The target is a DNA-binding protein from Micromonosporaceae, or possibly one domain of it. The site combines helix, strand and loop residues, and the binder is a helical miniprotein of 82 residues.

Target sequence: MGETPPVSWRLDDLAATGDLAKEHGVHNSTIVSWSTRYADFPAPLRILSTGPVYSKEQVKRWHDGRTWLPGRPRKPRSVQP

Starting binder: SNLKSKLKIFLEILEEIALEPQPADEEINQIVNSVSELASKGAFKSEKDKARIVSALREIARKASPSKRRALFEAIRLVRNA

This is the structural model for those sequences.
């Protein structure tokens, strides 16, 4: 593994966890839970002194592209059977 | 659409990039574009924020190629004239 990830960002695409929480209608702790529970949750673009900064587009693509099948929890506000 | 929040995130990223020994040309392009966007939206209200931005831009320009240095100096002018 010799590649260095390029830093590619647009100012309008940057989001702290609070920004993501507002966009997705969930609590901040839910964003943190997604980042720890799901191996395919997008990595932060950067980790700043105030916390991780994500790409809105990457998180939206991840969220909208998931298939929330029976028995696979997706709802941070409640658990589905 | 929180301009103040965008400025805060931008400032932290900018200062982190200014610490890099050799900022990538792509990062410098994003910085210059972001300065132009923030200036056009009237984001630079604080003289303290302007001074932080100019200081970081100068440090990046010191390490940059001649063509990127020229673009960074134009960005500095935008911040100062905002």
């Amino acid at each position: 593994m010799g590649e260095t990830p390029p830093v590619s960002w647009r100012l309008d695409d940057l989001a702290a966890t609070g920004d993501l929480a507002k966009e997705h209608g969930v609590h901040n702790s839910t964003i943190v839970s997604w980042s720890t529970r799901y191996a395919d949750f997008p990595a932060p673009l950067r980790i700043l002194s105030t916390g991780p900064v994500y790409s809105k587009e990457q998180v939206k693509r991840w969220h909208d592209g998931r298939t929330w099948l029976p028995g696979r929890p997706r709802k941070p506000r409640s658990v589905q059977p | 659409s929180n301009l103040k929040s965008k400025l805060k995130i931008f400032l932290e990223i900018l200062e982190e990039i200014a610490l890099e020994p050799q900022p990538a040309d792509e990062e410098i392009n994003q910085i210059v574009n972001s300065v132009s966007e923030l200036a056009s939206k009237g984001a630079f209200k604080s003289e303290k924020d302007k001074a932080r931005i100019v200081s970081a831009l100068r440090e990046i320009a010191r390490k940059a190629s001649p063509s990127k240095r020229r673009a960074l100096f134009e960005a500095i002018r935008l911040v100062r004239n905002a």

At the outset, the binder's first two helices lie against a greasy patch formed by the target's Trp9, Leu11, Leu14, Leu48 and Val53, with its charged Asp12 and Arg46 alongside. Every structure and every change in binding here comes from computer prediction, with nothing measured in the lab. Each candidate edits the binder and is compared with the reference, the best design so far, which is initially the starting binder.

## Candidate 1: position 13

Problem: Ile13, in the binder's first helix, rests against target Trp9, Arg46 and Leu48. Does predicted binding survive p.Ile13Gln intact?

Solution: No, it weakens sharply, and no reliable pose emerges. A polar amide probably suits this greasy spot poorly. Ile13 stays.

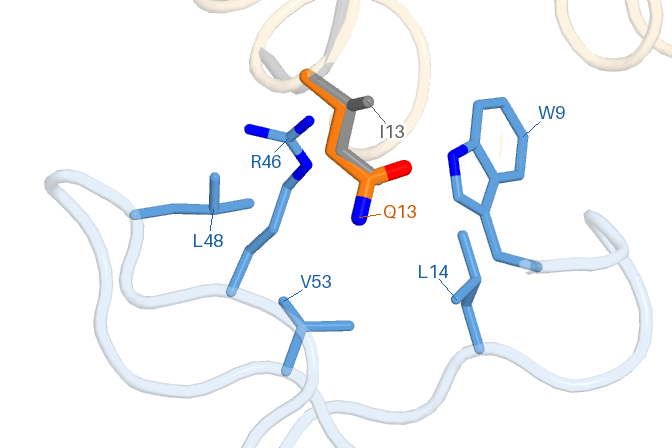
The p.Ile13Gln edit is overlaid on the reference pose near Trp9, Arg46 and Leu48, with the old side chain gray, the new one orange and target residues blue. Each close-up shows one of several predicted models, with close polar atoms joined by dashes; a bond that most other predictions lack is treated as absent in the text.

## Candidate 2: position 5

Problem: Ser5, early in the first helix, only grazes target Asp19. Is the p.Ser5Arg variant predicted to bind more tightly than the reference?

Solution: Yes, more tightly. Arg5 forms a salt bridge with Asp19, likely because it has the reach and positive charge that serine lacks. This becomes the reference.

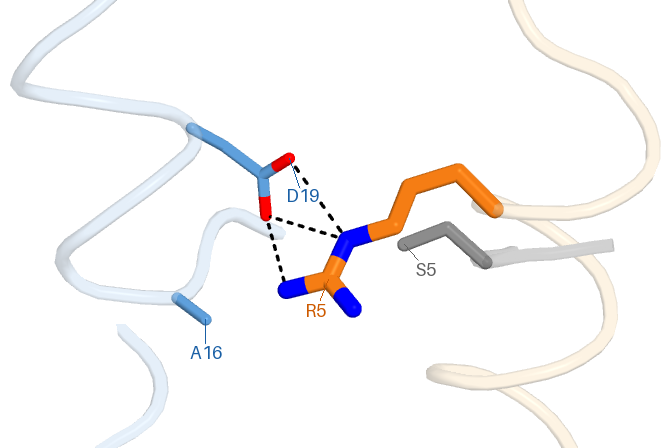
The p.Ser5Arg edit is shown with target Ala16 and Asp19.

## Candidate 3: position 30

Problem: Gln30, in the second helix, lies against target Trp9 and hydrogen-bonds to its backbone. Would p.Gln30Met help or hurt the modelled interaction?

Solution: Neither, really. Met30 gives up the hydrogen bond but contacts target Ser8 as well as Trp9, perhaps an even trade. The reference keeps Gln30.

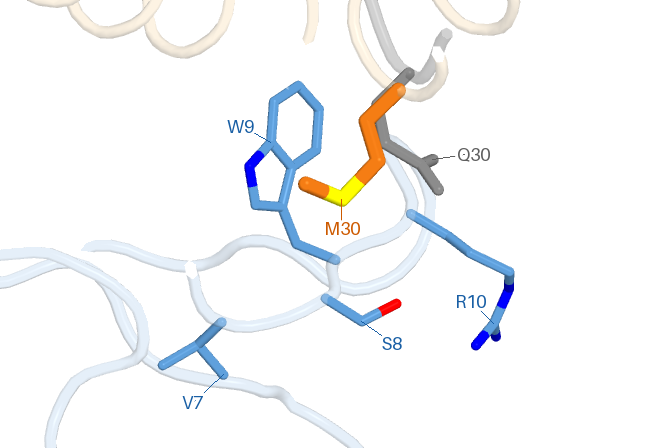
The p.Gln30Met edit is shown with target Ser8 and Trp9.

## Candidate 4: position 10

Problem: Phe10, in the first helix, leans on target Leu11 in the reference. Does computed binding come through p.Phe10Tyr intact?

Solution: No, it falls steeply, leaving no trustworthy pose. Tyrosine adds only a hydroxyl, which may lack room or a hydrogen-bond partner in these nonpolar surroundings. Phe10 stays.

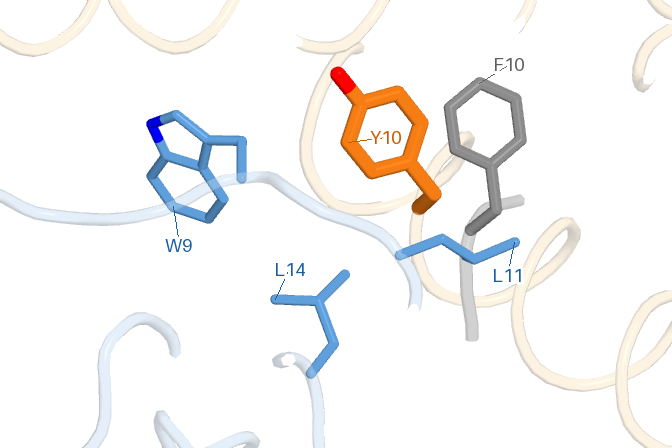
The p.Phe10Tyr edit is shown with target Trp9, Leu11 and Leu14.

## Candidate 5: position 6

Problem: Lys6, in the first helix, touches target Leu11 and forms a salt bridge with target Asp12. Is the p.Lys6Phe variant expected to bind more tightly than the reference?

Solution: No, less tightly. Phe6 contacts both residues, but the salt bridge is gone, and a rigid ring may fit too awkwardly to compensate. The edit is dropped.

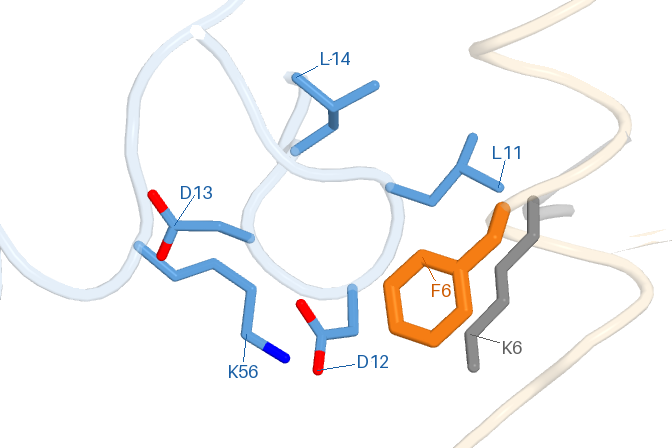
The p.Lys6Phe edit is shown with target Leu11 and Asp12.

## Candidate 6: positions 13, 16 and 17

Problem: Along the first helix, Ile13 now meets target Trp9 and Leu14, Glu16 meets target Leu48, and Ile17 just brushes target Trp9 and Arg46. Would p.Ile13Ser, p.Glu16Leu and p.Ile17Ser together help or hurt predicted binding?

Solution: Hurt, badly, and the binder finds no dependable placement. Losing nonpolar bulk at position 13 is a plausible cause, though the edits cannot be separated. None is kept.

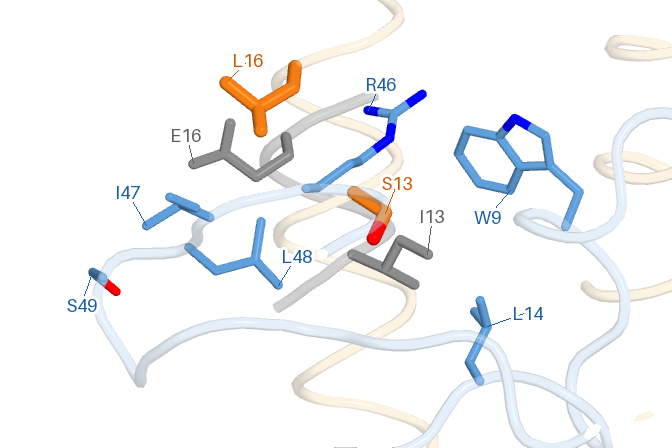
The p.Ile13Ser and p.Glu16Leu edits are shown with target Trp9, Leu14, Arg46 and Leu48.

## Candidate 7: position 9

Problem: The binder's Ile9, in the first helix, sits against target Leu14. Does modelled binding survive p.Ile9Thr intact?

Solution: No, it weakens. Thr9 still reaches Leu14, but a smaller, more polar side chain probably covers it less well. The binder's Glu12 also loses its hydrogen bond to target Thr50, and Arg5 nears the like-charged target Lys22. Ile9 stays.

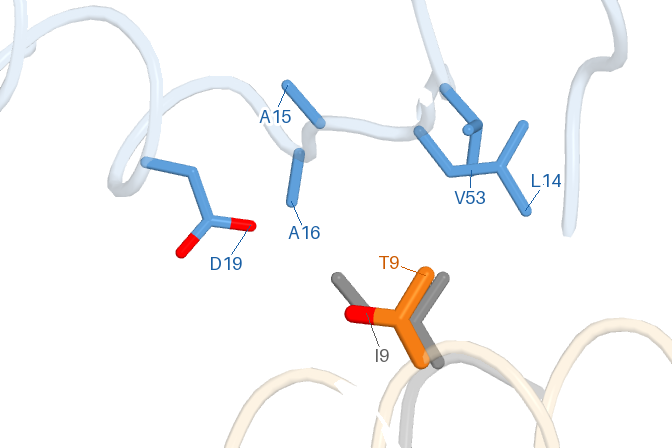
The p.Ile9Thr edit is shown with target Leu14, Ala15 and Val53.

## Candidate 8: position 27

Problem: Glu27, in the second helix, forms a salt bridge with target Arg46. Should the p.Glu27Leu variant bind more tightly than the reference, according to the prediction?

Solution: No, less tightly, and its pose is uncertain. Leucine cannot pair with arginine's charge, which suggests that the bridge matters. Glu27 stays.

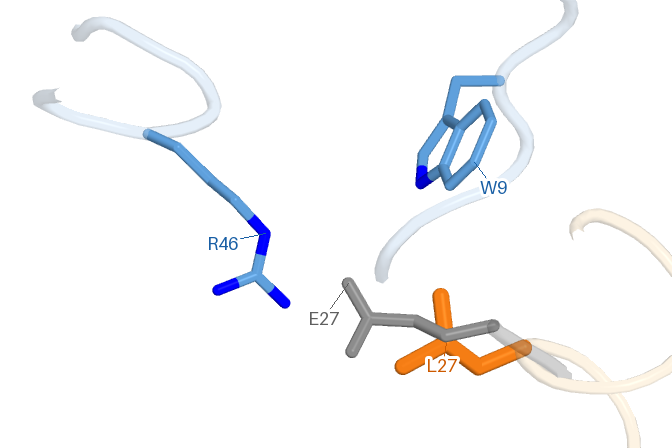
The p.Glu27Leu edit is shown with target Trp9 and Arg46.

## Candidate 9: position 6

Problem: Lys6 still lies against target Leu11 and pairs with target Asp12. Would p.Lys6Met help or hurt the computed interaction?

Solution: Help. Met6 nestles against both residues, so the salt bridge is dispensable. A flexible, uncharged chain may cover Leu11 better than lysine while fitting more easily than phenylalanine.

Elsewhere, Arg5 exchanges its Asp19 salt bridge for a hydrogen bond to the backbone of target Leu14, coming near target Lys56, and Glu16 gains a hydrogen bond to the backbone of target Ser49. The reference now carries Arg5 and Met6.

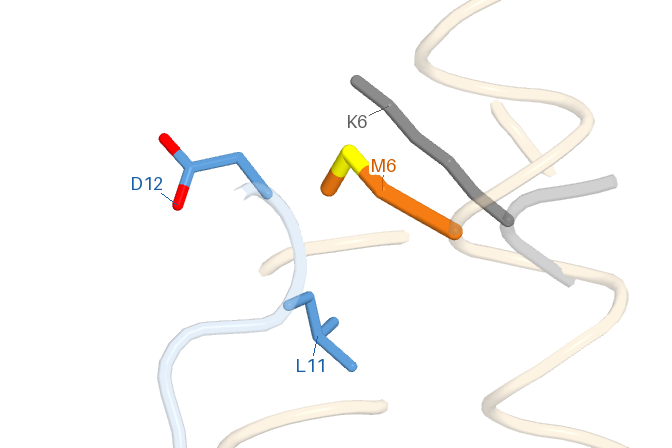
The p.Lys6Met edit is shown with target Leu11 and Asp12.

## Candidate 10: positions 6, 9 and 10

Problem: Met6 contacts target Leu11 and Asp12, Ile9 contacts target Leu14, Ala15 and Val53, and Phe10 contacts target Leu11. Does predicted binding withstand p.Met6Phe, p.Ile9Met and p.Phe10Leu together?

Solution: No, it weakens greatly, with no credible pose. All three replacements are hydrophobic, so shape probably matters as well as greasiness, though no single edit can be blamed. The reference stands.

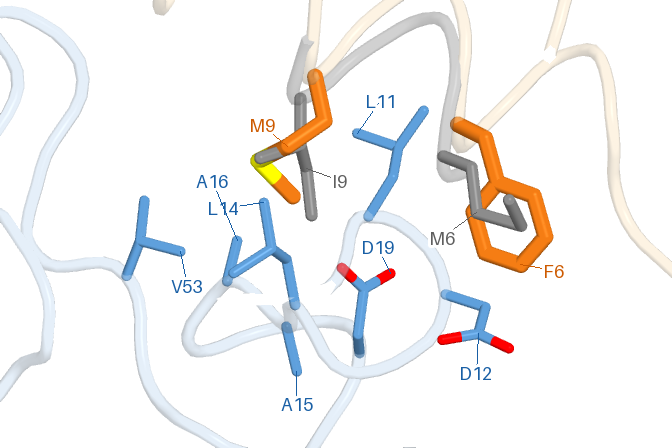
The p.Ile9Met and p.Met6Phe edits are shown with target Leu11, Asp12, Leu14 and Val53.

## Candidate 11: position 30

Problem: In the current reference, Gln30 rests on target Ser8 and Trp9. Is the p.Gln30Met variant predicted to bind more tightly in this setting?

Solution: No, about as tightly. Met30 keeps the same partners, suggesting that either long side chain can cover them. The binder's Ile13 and Ile17 lose touch with target Arg46, and Ile9 with target Val53, at no apparent net cost. The edit is not adopted here.

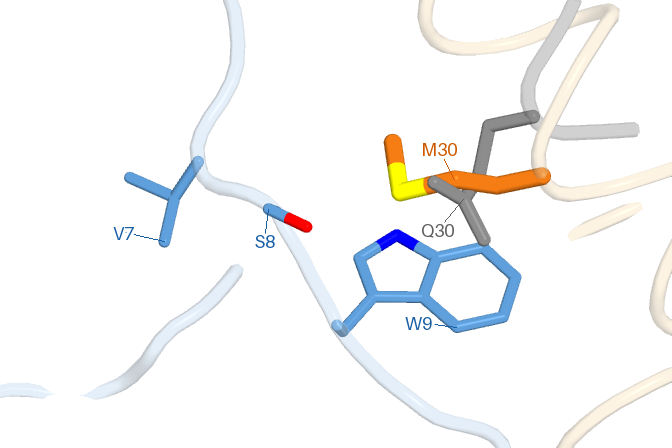
The p.Gln30Met edit is shown with target Val7, Ser8 and Trp9.

## Candidate 12: position 13

Problem: Ile13 sits among target Trp9, Arg46 and Leu48. Would p.Ile13Phe help or hurt the modelled interaction?

Solution: Hurt, by a wide margin. Phe13 keeps those partners and adds target Leu14 and Val53, so the contacts alone do not explain the loss. The ring may be too bulky for a spot that seems to need both nonpolar character and the right size. Ile13 stays.

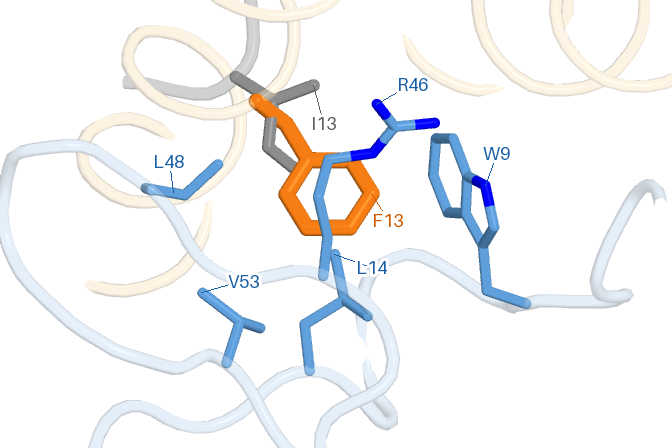
The p.Ile13Phe edit is shown with target Trp9, Leu14, Arg46, Leu48 and Val53.

## Candidate 13: positions 9, 12 and 13

Problem: Ile9 touches target Leu14, Ala15 and Val53, the binder's Glu12 hydrogen-bonds to target Thr50, and Ile13 touches target Trp9, Arg46 and Leu48. Does computed binding survive p.Ile9Leu, p.Glu12Tyr and p.Ile13Val intact?

Solution: No, it drops a long way. Leu9 misses Val53, Tyr12 lies against Leu48 and Thr50 without the hydrogen bond, and Val13 reaches only Trp9. Glu16 also loses its bond to the target's Ser49 backbone. These losses may add up, but their shares are unknown. All three edits are discarded.

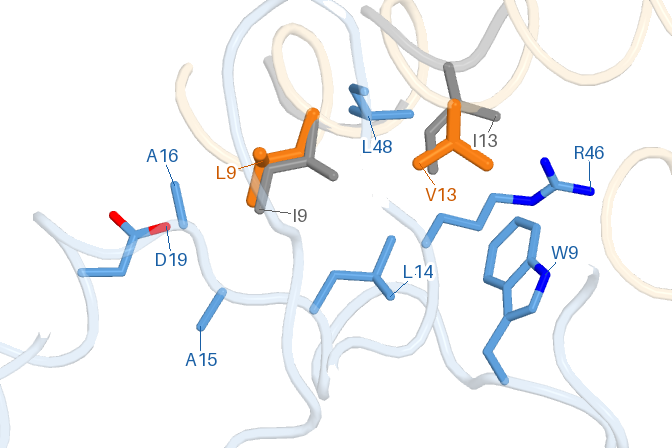
The p.Ile9Leu and p.Ile13Val edits are shown with target Trp9, Leu14, Ala15 and Leu48.

## Candidate 14: position 6

Problem: Met6 covers target Leu11 and Asp12. Is the p.Met6Arg variant expected to bind more tightly than the reference?

Solution: No, less tightly. Arg6 touches Leu11 but makes no salt bridge with Asp12, while Arg5 leaves the target's Leu14 backbone and pairs with Asp19 again. As with lysine, a charged tip seems less suitable here than methionine's nonpolar one. Met6 stays.

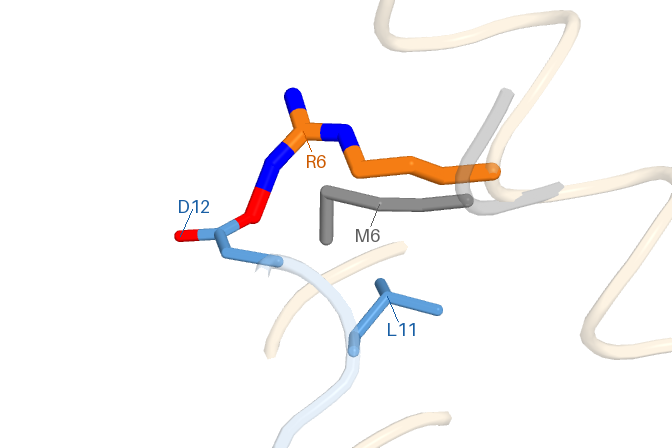
The p.Met6Arg edit is shown with target Leu11 and Asp12.

## Candidate 15: position 2

Problem: Asn2, at the start of the first helix, has no lasting contact with the target. Would p.Asn2Arg help or hurt predicted binding?

Solution: Hurt, severely. Arg2 lands near target Lys56, and Arg5 again swaps its backbone hydrogen bond for the Asp19 salt bridge. Repulsion may contribute, though the reference tolerates Arg5 near that same lysine, so the explanation is incomplete. Asn2 stays.

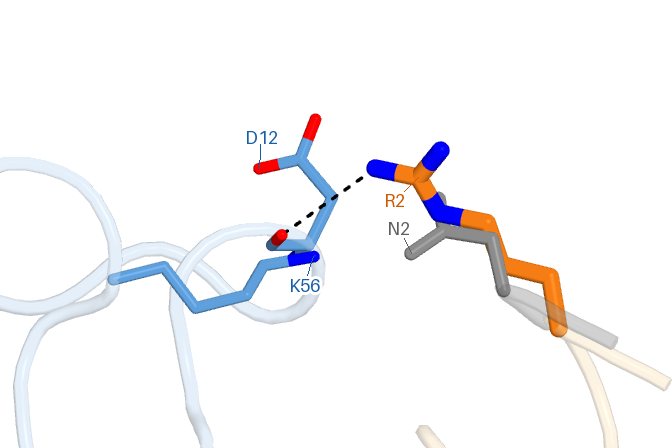
The p.Asn2Arg edit is shown with target Asp12 and Lys56.

## Candidate 16: positions 2, 6 and 27

Problem: Asn2 has no stable partner, Met6 contacts target Leu11 and Asp12, and Glu27 pairs with target Arg46. Does modelled binding come through p.Asn2Leu, p.Met6Arg and p.Glu27Tyr intact?

Solution: No, it weakens drastically, and no pose is convincing. Arg6 and removal of the acid at position 27 have each been unfavorable alone, so both may contribute, while the effect of Leu2 is unknown. The reference stands.

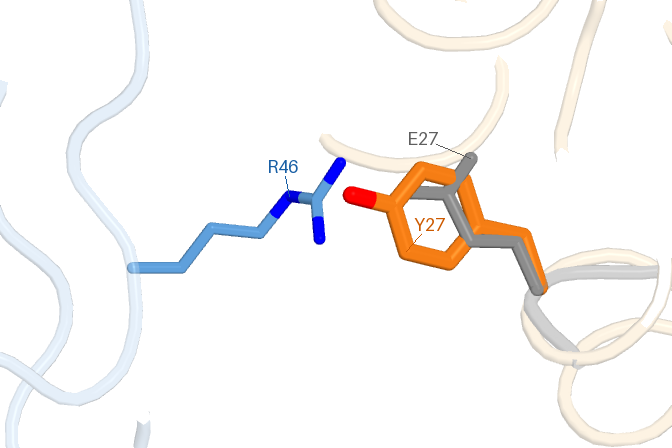
The p.Glu27Tyr edit is overlaid on the reference pose beside target Arg46.

## Candidate 17: positions 17, 30 and 73

Problem: Ile17 touches target Arg46, Gln30 lies on target Ser8 and Trp9, and Phe73, in the fourth helix, makes no persistent target contact. With p.Ile17Ala, p.Gln30Met and p.Phe73Glu, is the variant predicted to bind more tightly than the reference?

Solution: Yes, more tightly. Met30 keeps the same partners, and neither Ala17 nor Glu73 steadily touches the target. The binder's Ala24 and Glu26 gain contact with target Pro6, while its Glu20 loses a salt bridge to Arg46 and Ile13 also parts from that arginine.

The binder may settle a little differently, but the contacts give no clear cause. Met30 alone made little difference, and the other edits are untested singly, so the credit goes to the set. All three are kept.

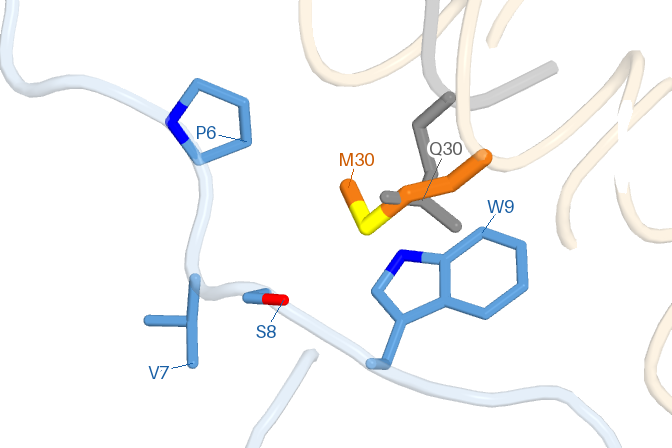
The p.Gln30Met edit is shown with target Pro6, Ser8 and Trp9.

## The resulting design

Candidate 17 is the best overall, carrying p.Ser5Arg, p.Lys6Met, p.Ile17Ala, p.Gln30Met and p.Phe73Glu. Its predicted binding is far better than the starting binder's, and its interface is modelled with confidence.

Final binder: SNLKRMLKIFLEILEEAALEPQPADEEINMIVNSVSELASKGAFKSEKDKARIVSALREIARKASPSKRRALEEAIRLVRNA

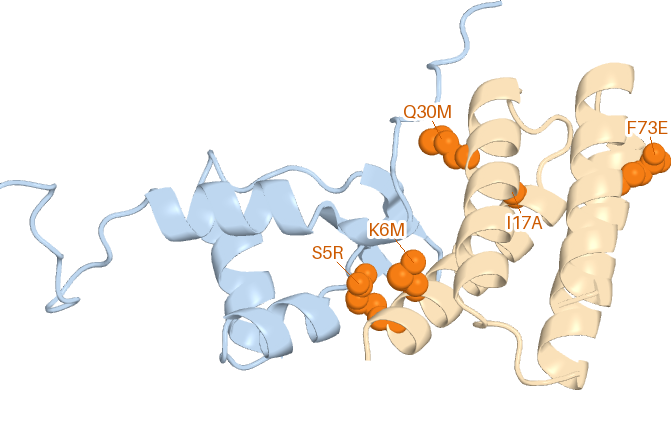
The whole final complex is shown with the target pale blue, the binder pale orange and the side chains that differ from the start as orange spheres.

## What this target wants

The predictions favor a closely fitted nonpolar face on the binder's first helix: flexible Met6 and aromatic Phe10 against target Leu11, Ile9 against target Leu14 and Ala15, and Ile13 against target Trp9 and Leu48. From the second helix, Ser34 and Leu38 also touch Leu11, and either glutamine or methionine at position 30 covers target Ser8 and Trp9.

Around that face, they favor arginine at position 5, reaching target Asp19 or the Leu14 backbone, and glutamate at position 27, paired with target Arg46. The binder's Glu12 and Glu16 hydrogen-bond to target Thr50 and Ser49, though neither is tested alone. Position 17 does not need a large side chain, at least in the final combination.

The predictions argue against polar replacements at positions 9, 10 and 13, phenylalanine at 6 or 13, a positive charge at 6, arginine at 2, and loss of the acid at 27. On this surface, they appear to reward a good fit more than added bulk or extra contacts.